# Nanobody mutations against the TGS domain of GTP-binding protein 1

A lone tyrosine, next to a lysine on a β-strand, is the landmark of this site on the TGS domain of Schizosaccharomyces pombe GTP-binding protein 1.

Target sequence: NLYRIYTKRKGEMPDFSEALIVRKGSTIEQVCNRIHRTLAEQLKYALVWGTSAKHSPQVVGLNHRVEEGDVVTIVT

Starting nanobody: EVKLVESGGGLVQPGGSLRLSCAASGRLSSLYGMGWYRQTPGKQRDLVAGILSDGSTFYGDSVKGRFTISRDNTKNTVYLQMNSLKPEDTAVYYCAAYIWNGEINDVDTYWGQGTQVTVSS

Folding the sequences together gives this model.
């Protein structure tokens, strides 16, 4: 199972033209690692919109598990 | 245990202002930040504003430029200054506290009881 995760910069529209492909059960840490190898260690927090979020957006850390179609903003 | 107490809600005319307050107490050693969400019936709680322990802020798109979050560092209290209020701002406003939870290595969100804001002519 693979999920498509989308990114957005703070205050901008999501970039739906290019999805990050991650395995089912992937965490924000693993999403960060797909973007850049040092991004996870620089993380202050992430914002998540979508199925994995209990409120819109949810403030999450590195161990939050994403779901198909989630939009994520990584903040360093 | 974290306890959040909101105050400052009420009825106001369009174009008016309100200031919400939220005081946090209890076990605050892992407090990561605080914020405000709002909810209308049948809808998910939506971000209004947040402020993290390092002072960085973030806002929902619909309130940017009209609402300002601030924090009194000595009291673990956050304020939401709401200006230029519109009928669509009518909602229950919930204070949120972001607490680091070492057992799941993630952020937990704790909620206050909510305070009603009604913007009506």
């Amino acid at each position: 199972n693979l999920y498509r995760i989308y990114t957005k910069r703070k205050g901008e529209m999501p970039d739906f033209s290019e999805a990050l492909i991650v395995r089912k059960g992937s965490t924000i840490e693993q999403v960060c690692n797909r973007i850049h190898r040092t991004l996870a260690e620089q993380l202050k927090y992430a914002l998540v919109w979508g199925t994995s979020a209990k409120h819109s957006p949810q403030v999450v850390g590195l161990n939050h598990r994403v779901e198909e179609g989630d939009v994520v903003t990584i903040v360093t | 245990e974290v306890k959040l107490v909101e105050s400052g809600g009420g009825l106001v005319q369009p174009g008016g202002s309100l200031r919400l307050s939220c005081a946090a107490s209890g076990r605050l050693s892992s407090l990561y930040g605080m914020g405000w969400y709002r909810q209308t019936p049948g809808k998910q709680r939506d971000l209004v504003a947040g402020i993290l322990s390092d002072g960085s802020t973030f806002y929902g798109d619909s309130v940017k430029g009209r609402f300002t979050i601030s924090r009194d560092n000595t009291k673990n209290t956050v304020y939401l200054q709401m200006n230029s209020l519109k009928p669509e701002d009518t909602a229950v406003y919930y204070c949120a506290a972001y607490i680091w939870n070492g057992e799941i290595n993630d952020v937990d969100t704790y909620w206050g009881q909510g305070t009603q804001v009604t913007v009506s002519s």

All structures and binding effects here are computed, not measured. Numbering is sequential along each chain and follows no antibody scheme. Each variant is compared with the parent, the best design up to that point.

## L52F and Y98W

The mutations replace L52 in CDR2 and Y98 in CDR3 of the starting nanobody, which has no reliable pose from which to read contacts. Predicted affinity rises sharply, and this variant becomes the parent. F52 lies against target Y45 and V59, and W98 also meets V59. The larger rings probably cover a hydrophobic patch together, though their contributions are not separated.

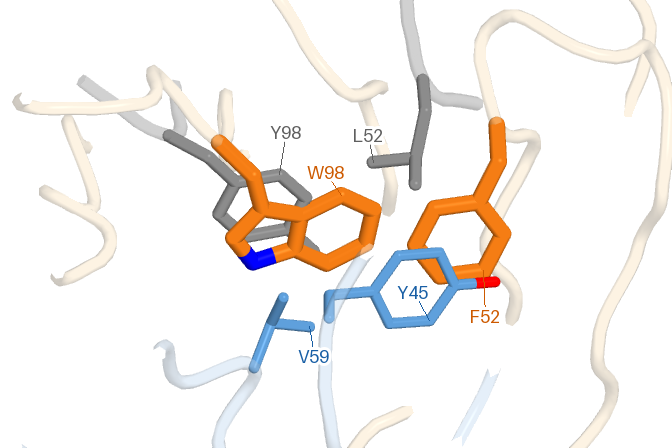
L52F and Y98W beside target Y45 and V59, with old side chains gray, new ones orange and target residues blue. In every panel, a dashed line is a polar contact in that particular model; a bond that most other predictions lack is treated as absent in the text.

## F52W, F58Q and V107S

In the parent, F52 touches target Y45 and V59, F58 touches target K10, L47 and W49, and V107 touches target V59 and V60. The calculation strongly disfavors the variant. No dependable pose remains, plausibly because two hydrophobic contacts turn polar while tryptophan crowds position 52.

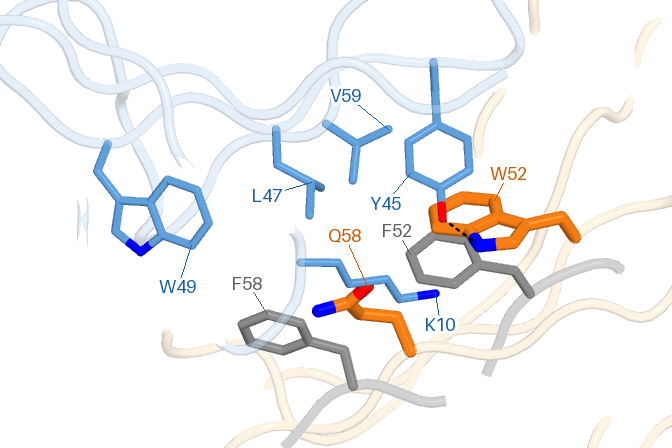
F58Q and F52W with target K10, Y45, L47, W49 and V59.

## W98L and T109L

Leucines replace two CDR3 residues: W98, which rests on target V59, and T109, which rests on target H55. This is a much poorer predicted binder, and it cannot be placed reliably. Leucine may lack reach at 98 or fit badly at 109.

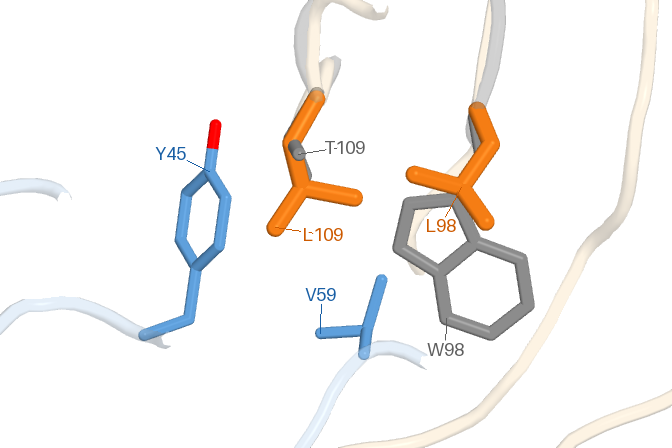
T109L and W98L near target Y45 and V59, with the old binder laid onto the new pose.

## F52V and D106Q

These mutations alter F52, the ring against target Y45 and V59, and CDR3's D106, which hydrogen-bonds to the backbone of target G61. Predicted affinity falls steeply. The pose becomes uncertain; valine may be too short for the patch, and glutamine may miss the bond.

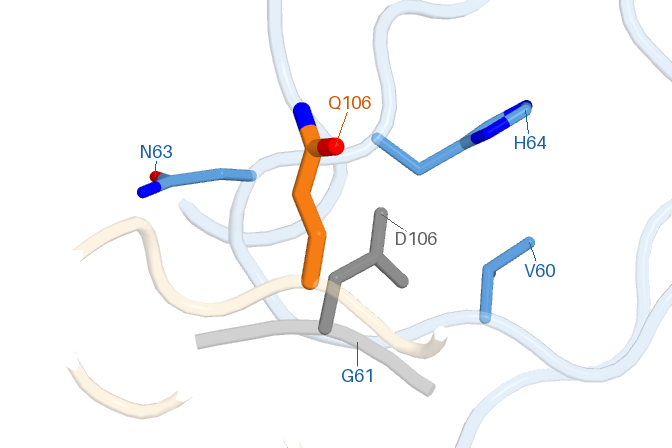
D106Q with target V60, G61, N63 and H64.

## W98I and D106L

Aliphatic residues replace W98, which contacts target V59, and D106, which bonds to target G61. The pair is expected to hurt badly, and no clear pose emerges. Leucine's side chain cannot hydrogen-bond, and isoleucine probably covers less of the patch.

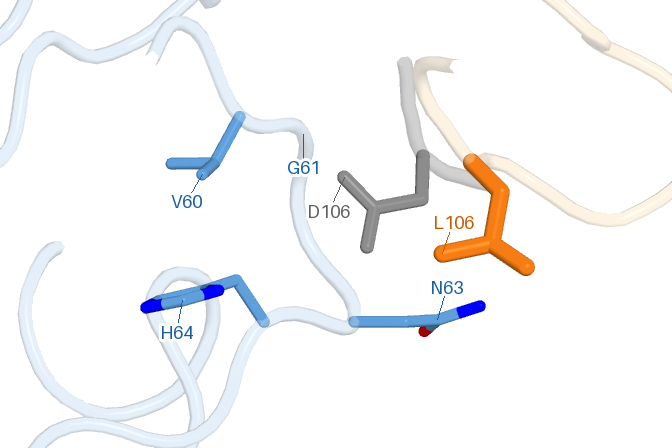
D106L with target V60, G61, N63 and H64.

## Y32F, D54Q and W98I

Y32 in CDR1 leans on target K44 and Y45 and hydrogen-bonds to the K44 backbone. D54 in CDR2 grazes that lysine, while W98 meets target V59. The variant is heavily disfavored by the calculation and has no trustworthy pose. Losing the hydroxyl, the negative charge or the large ring could each contribute.

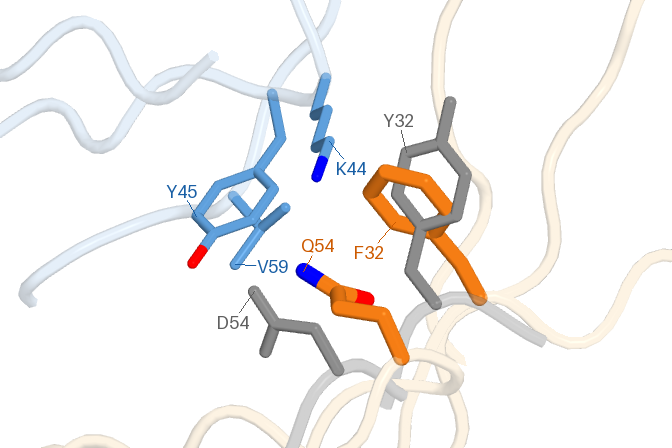
Y32F and D54Q with target K44, Y45 and V59.

## W98M and I104Q

Within CDR3, W98 touches target V59 and the I104 backbone hydrogen-bonds to target N63. Predicted affinity holds about level, so the parent stays. Both contacts survive. Binder Q44 gains target K54 and H55, and binder N105 gains target L62, while binder W100 leaves target G61. Long, flexible methionine may substitute for tryptophan where branched residues cannot, although accompanying mutations blur the comparison.

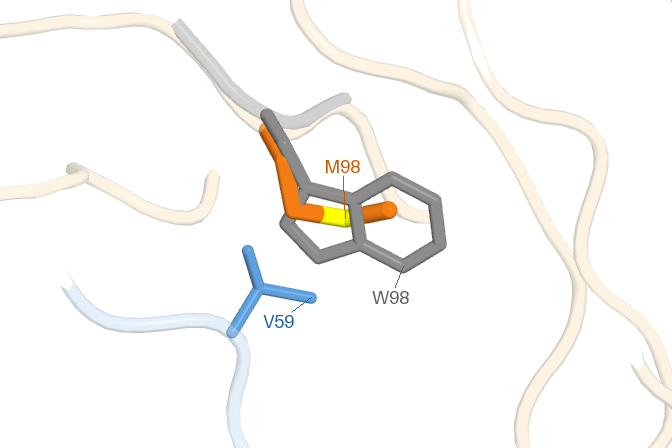
W98M beside target V59.

## N105E and T109F

N105 in CDR3 makes backbone-to-backbone hydrogen bonds with target L62 and N63, and T109 contacts target H55. The result is a far poorer predicted binder with no settled pose. Glutamate might disturb the loop shape needed for backbone pairing, or phenylalanine might be too bulky.

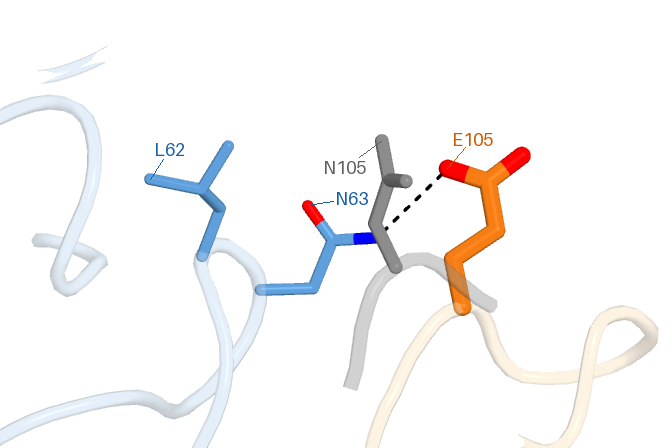
N105E with target L62 and N63.

## D106V

This single mutation removes the aspartate that bonds to the backbone of target G61. Predicted affinity falls. V106 contacts target N63 instead, and binder N105 loses its backbone bond to target L62. Binder Y32 and W100 also lose packing, despite gains by binder Q44 at target K54 and H55. The aspartate probably helps hold CDR3 in register.

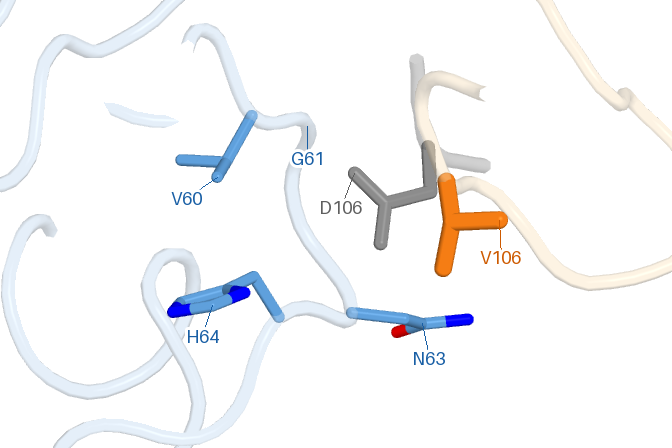
D106V with target V60, G61, N63 and H64.

## I104E

Glutamate replaces I104, whose backbone bonds to target N63. The calculation favors the mutation, and it is carried forward. The backbone bond persists, and framework Q44 picks up target H55. These contacts do not clearly explain the gain; a charged side chain may simply suit an exposed position.

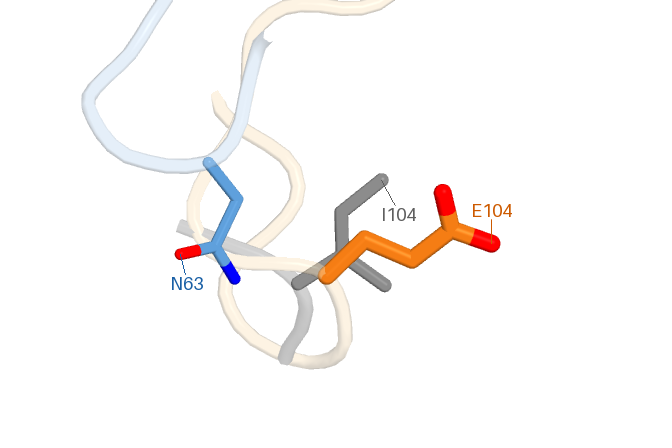
I104E beside target N63.

## F52L, W98F and E104I

The parent's F52 covers target Y45 and V59, W98 adjoins the same valine, and the E104 backbone bonds to target N63. Together the mutations are expected to hurt greatly. F98 and I104 keep those contacts, but L52 reaches only Y45. Binder F58 shifts from target K10 and W49 toward Y45 and V59, perhaps filling a gap left by smaller side chains. Reverting position 104 probably costs something too.

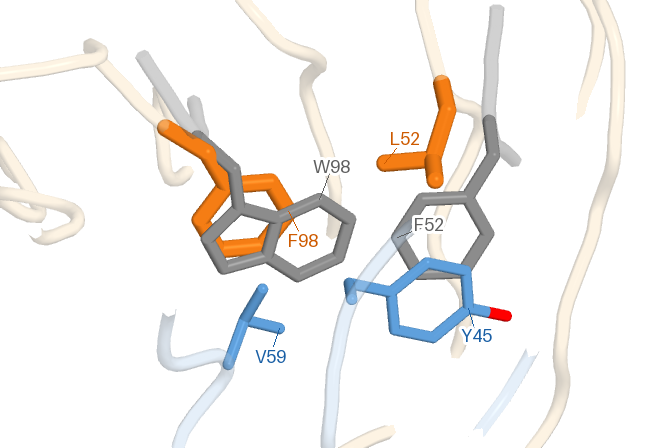
F52L and W98F with target Y45 and V59.

## F52H

Only F52, lying on target Y45 and V59, changes here. Histidine makes a poorer predicted binder. It keeps Y45 but loses V59, and binder F58 again leaves target K10 and W49 for that patch. A new bond from binder D106 to the target H64 backbone does not compensate. The smaller, more polar ring is likely a poor match for valine.

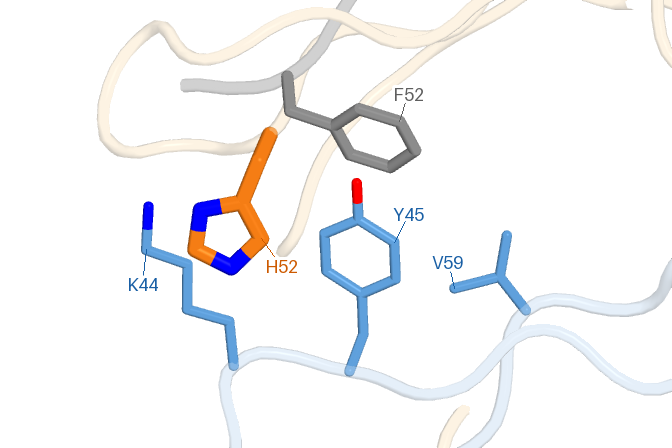
F52H with target K44, Y45 and V59.

## T57E and F58S

In CDR2, the T57 backbone hydrogen-bonds to target K10, and F58 sits against target K10, L47 and W49. This variant is disfavored by the calculation. Both new residues merely brush K10, and binder W100 loses target G61. The added negative charge apparently cannot offset the lost bond and ring packing.

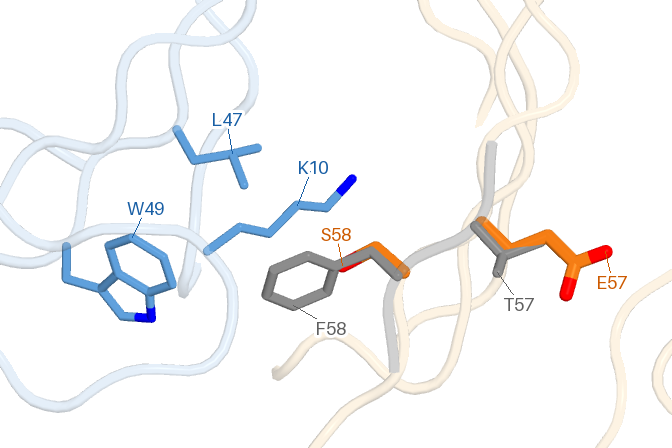
F58S and T57E with target K10, L47 and W49.

## Y32L, S56D and E103D

Y32 rests against target Y45, S56 in CDR2 only skims it, and E103 in CDR3 has no lasting target contact. Predicted affinity rises, and all three mutations enter the parent. D56 forms a salt bridge with target K10, L32 lightly touches target K44 and Y45, and D103 remains unengaged. The salt bridge is the likeliest explanation, but no variant isolates it.

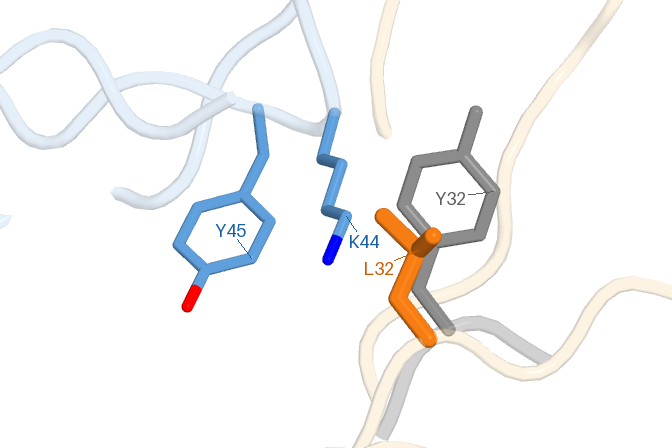
Y32L with target K44 and Y45.

## S53N

S53 in CDR2 makes no persistent contact with the target. Predicted affinity is essentially unchanged, and the parent is kept. Asparagine finds no partner either, which probably explains the neutral result, although binder N105 loses its packing against target L62.

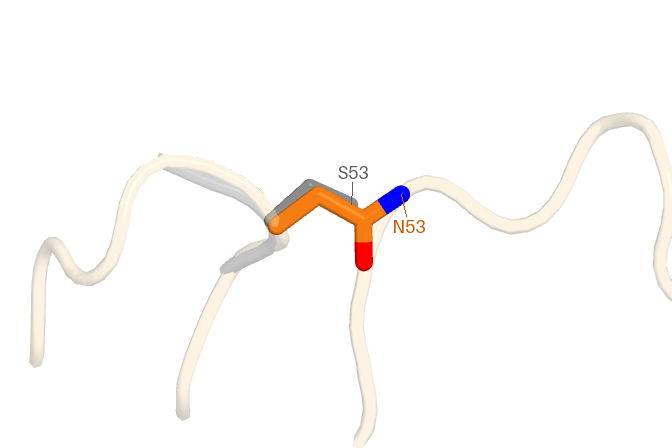
S53N, with no target residue near enough to draw.

## T57G, F58W and V107I

T57 bonds through its backbone to target K10, F58 contacts target K10 and L47, and V107 contacts target V59 and V60. The combination is expected to hurt. W58 adds target W49 and I107 adds target Y45 and G61, but G57 only grazes K10, and binder D56 loses its salt bridge. Packing also shifts around target K44, G61 and H64. Losing the polar links to K10 may outweigh the broader hydrophobic contact.

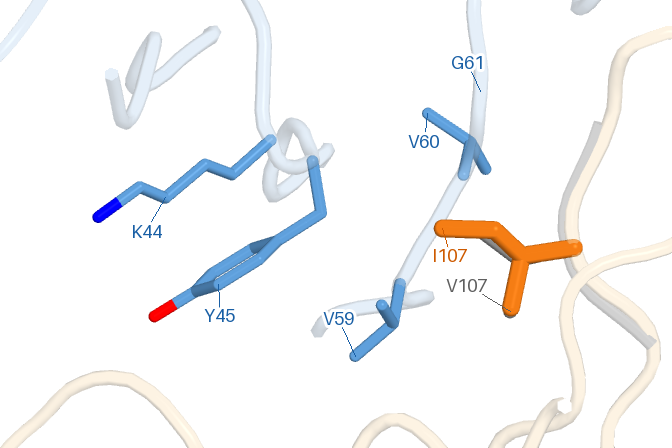
V107I with target K44, Y45, V59, V60 and G61.

## Y32L, L52F, S56D, Y98W, E103D and I104E together

The best design overall carries these six mutations. It is a far better predicted binder than the start, with a confidently modelled interface.

Final sequence: EVKLVESGGGLVQPGGSLRLSCAASGRLSSLLGMGWYRQTPGKQRDLVAGIFSDGDTFYGDSVKGRFTISRDNTKNTVYLQMNSLKPEDTAVYYCAAWIWNGDENDVDTYWGQGTQVTVSS

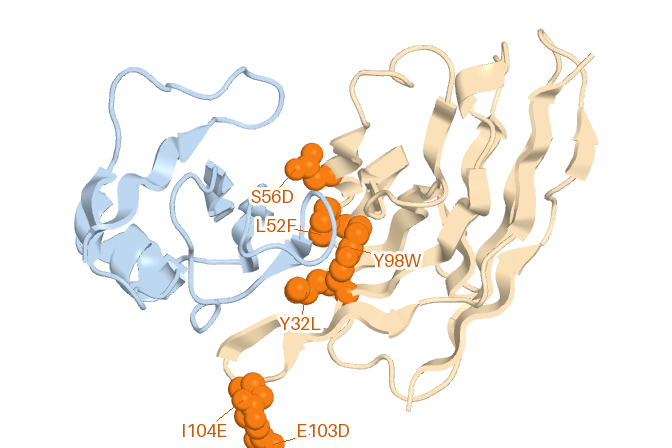
The whole final complex, with the target pale blue, the binder pale orange and side chains that differ from the start as orange spheres.

## What this target wants from a binder

The predictions favor hydrophobic cover over target Y45 and V59, supplied by phenylalanine at binder position 52 and tryptophan, or possibly methionine, at 98. Binder V107 extends that cover to target V60. Around target K10, they favor a CDR2 that combines the D56 salt bridge, the T57 backbone bond and the F58 ring, while binder D54 pairs with target K44.

Along the target loop from G61 to H64, the favored design uses backbone bonds from E104 and N105 and the short acidic side chain of D106. Glutamate is preferred to isoleucine at 104. Binder Y37, Q44, T109 and W111 surround target H55, and framework R45 and L47 pair with the backbone of target S56.

The clearest things to avoid are histidine at 52 and valine at 106, each of which lowers predicted affinity alone. Aliphatic residues or tryptophan at 52, branched residues at 98, polar residues at 58 and larger hydrophobic residues at 109 are also disfavored by the calculation, though only in combination with other mutations.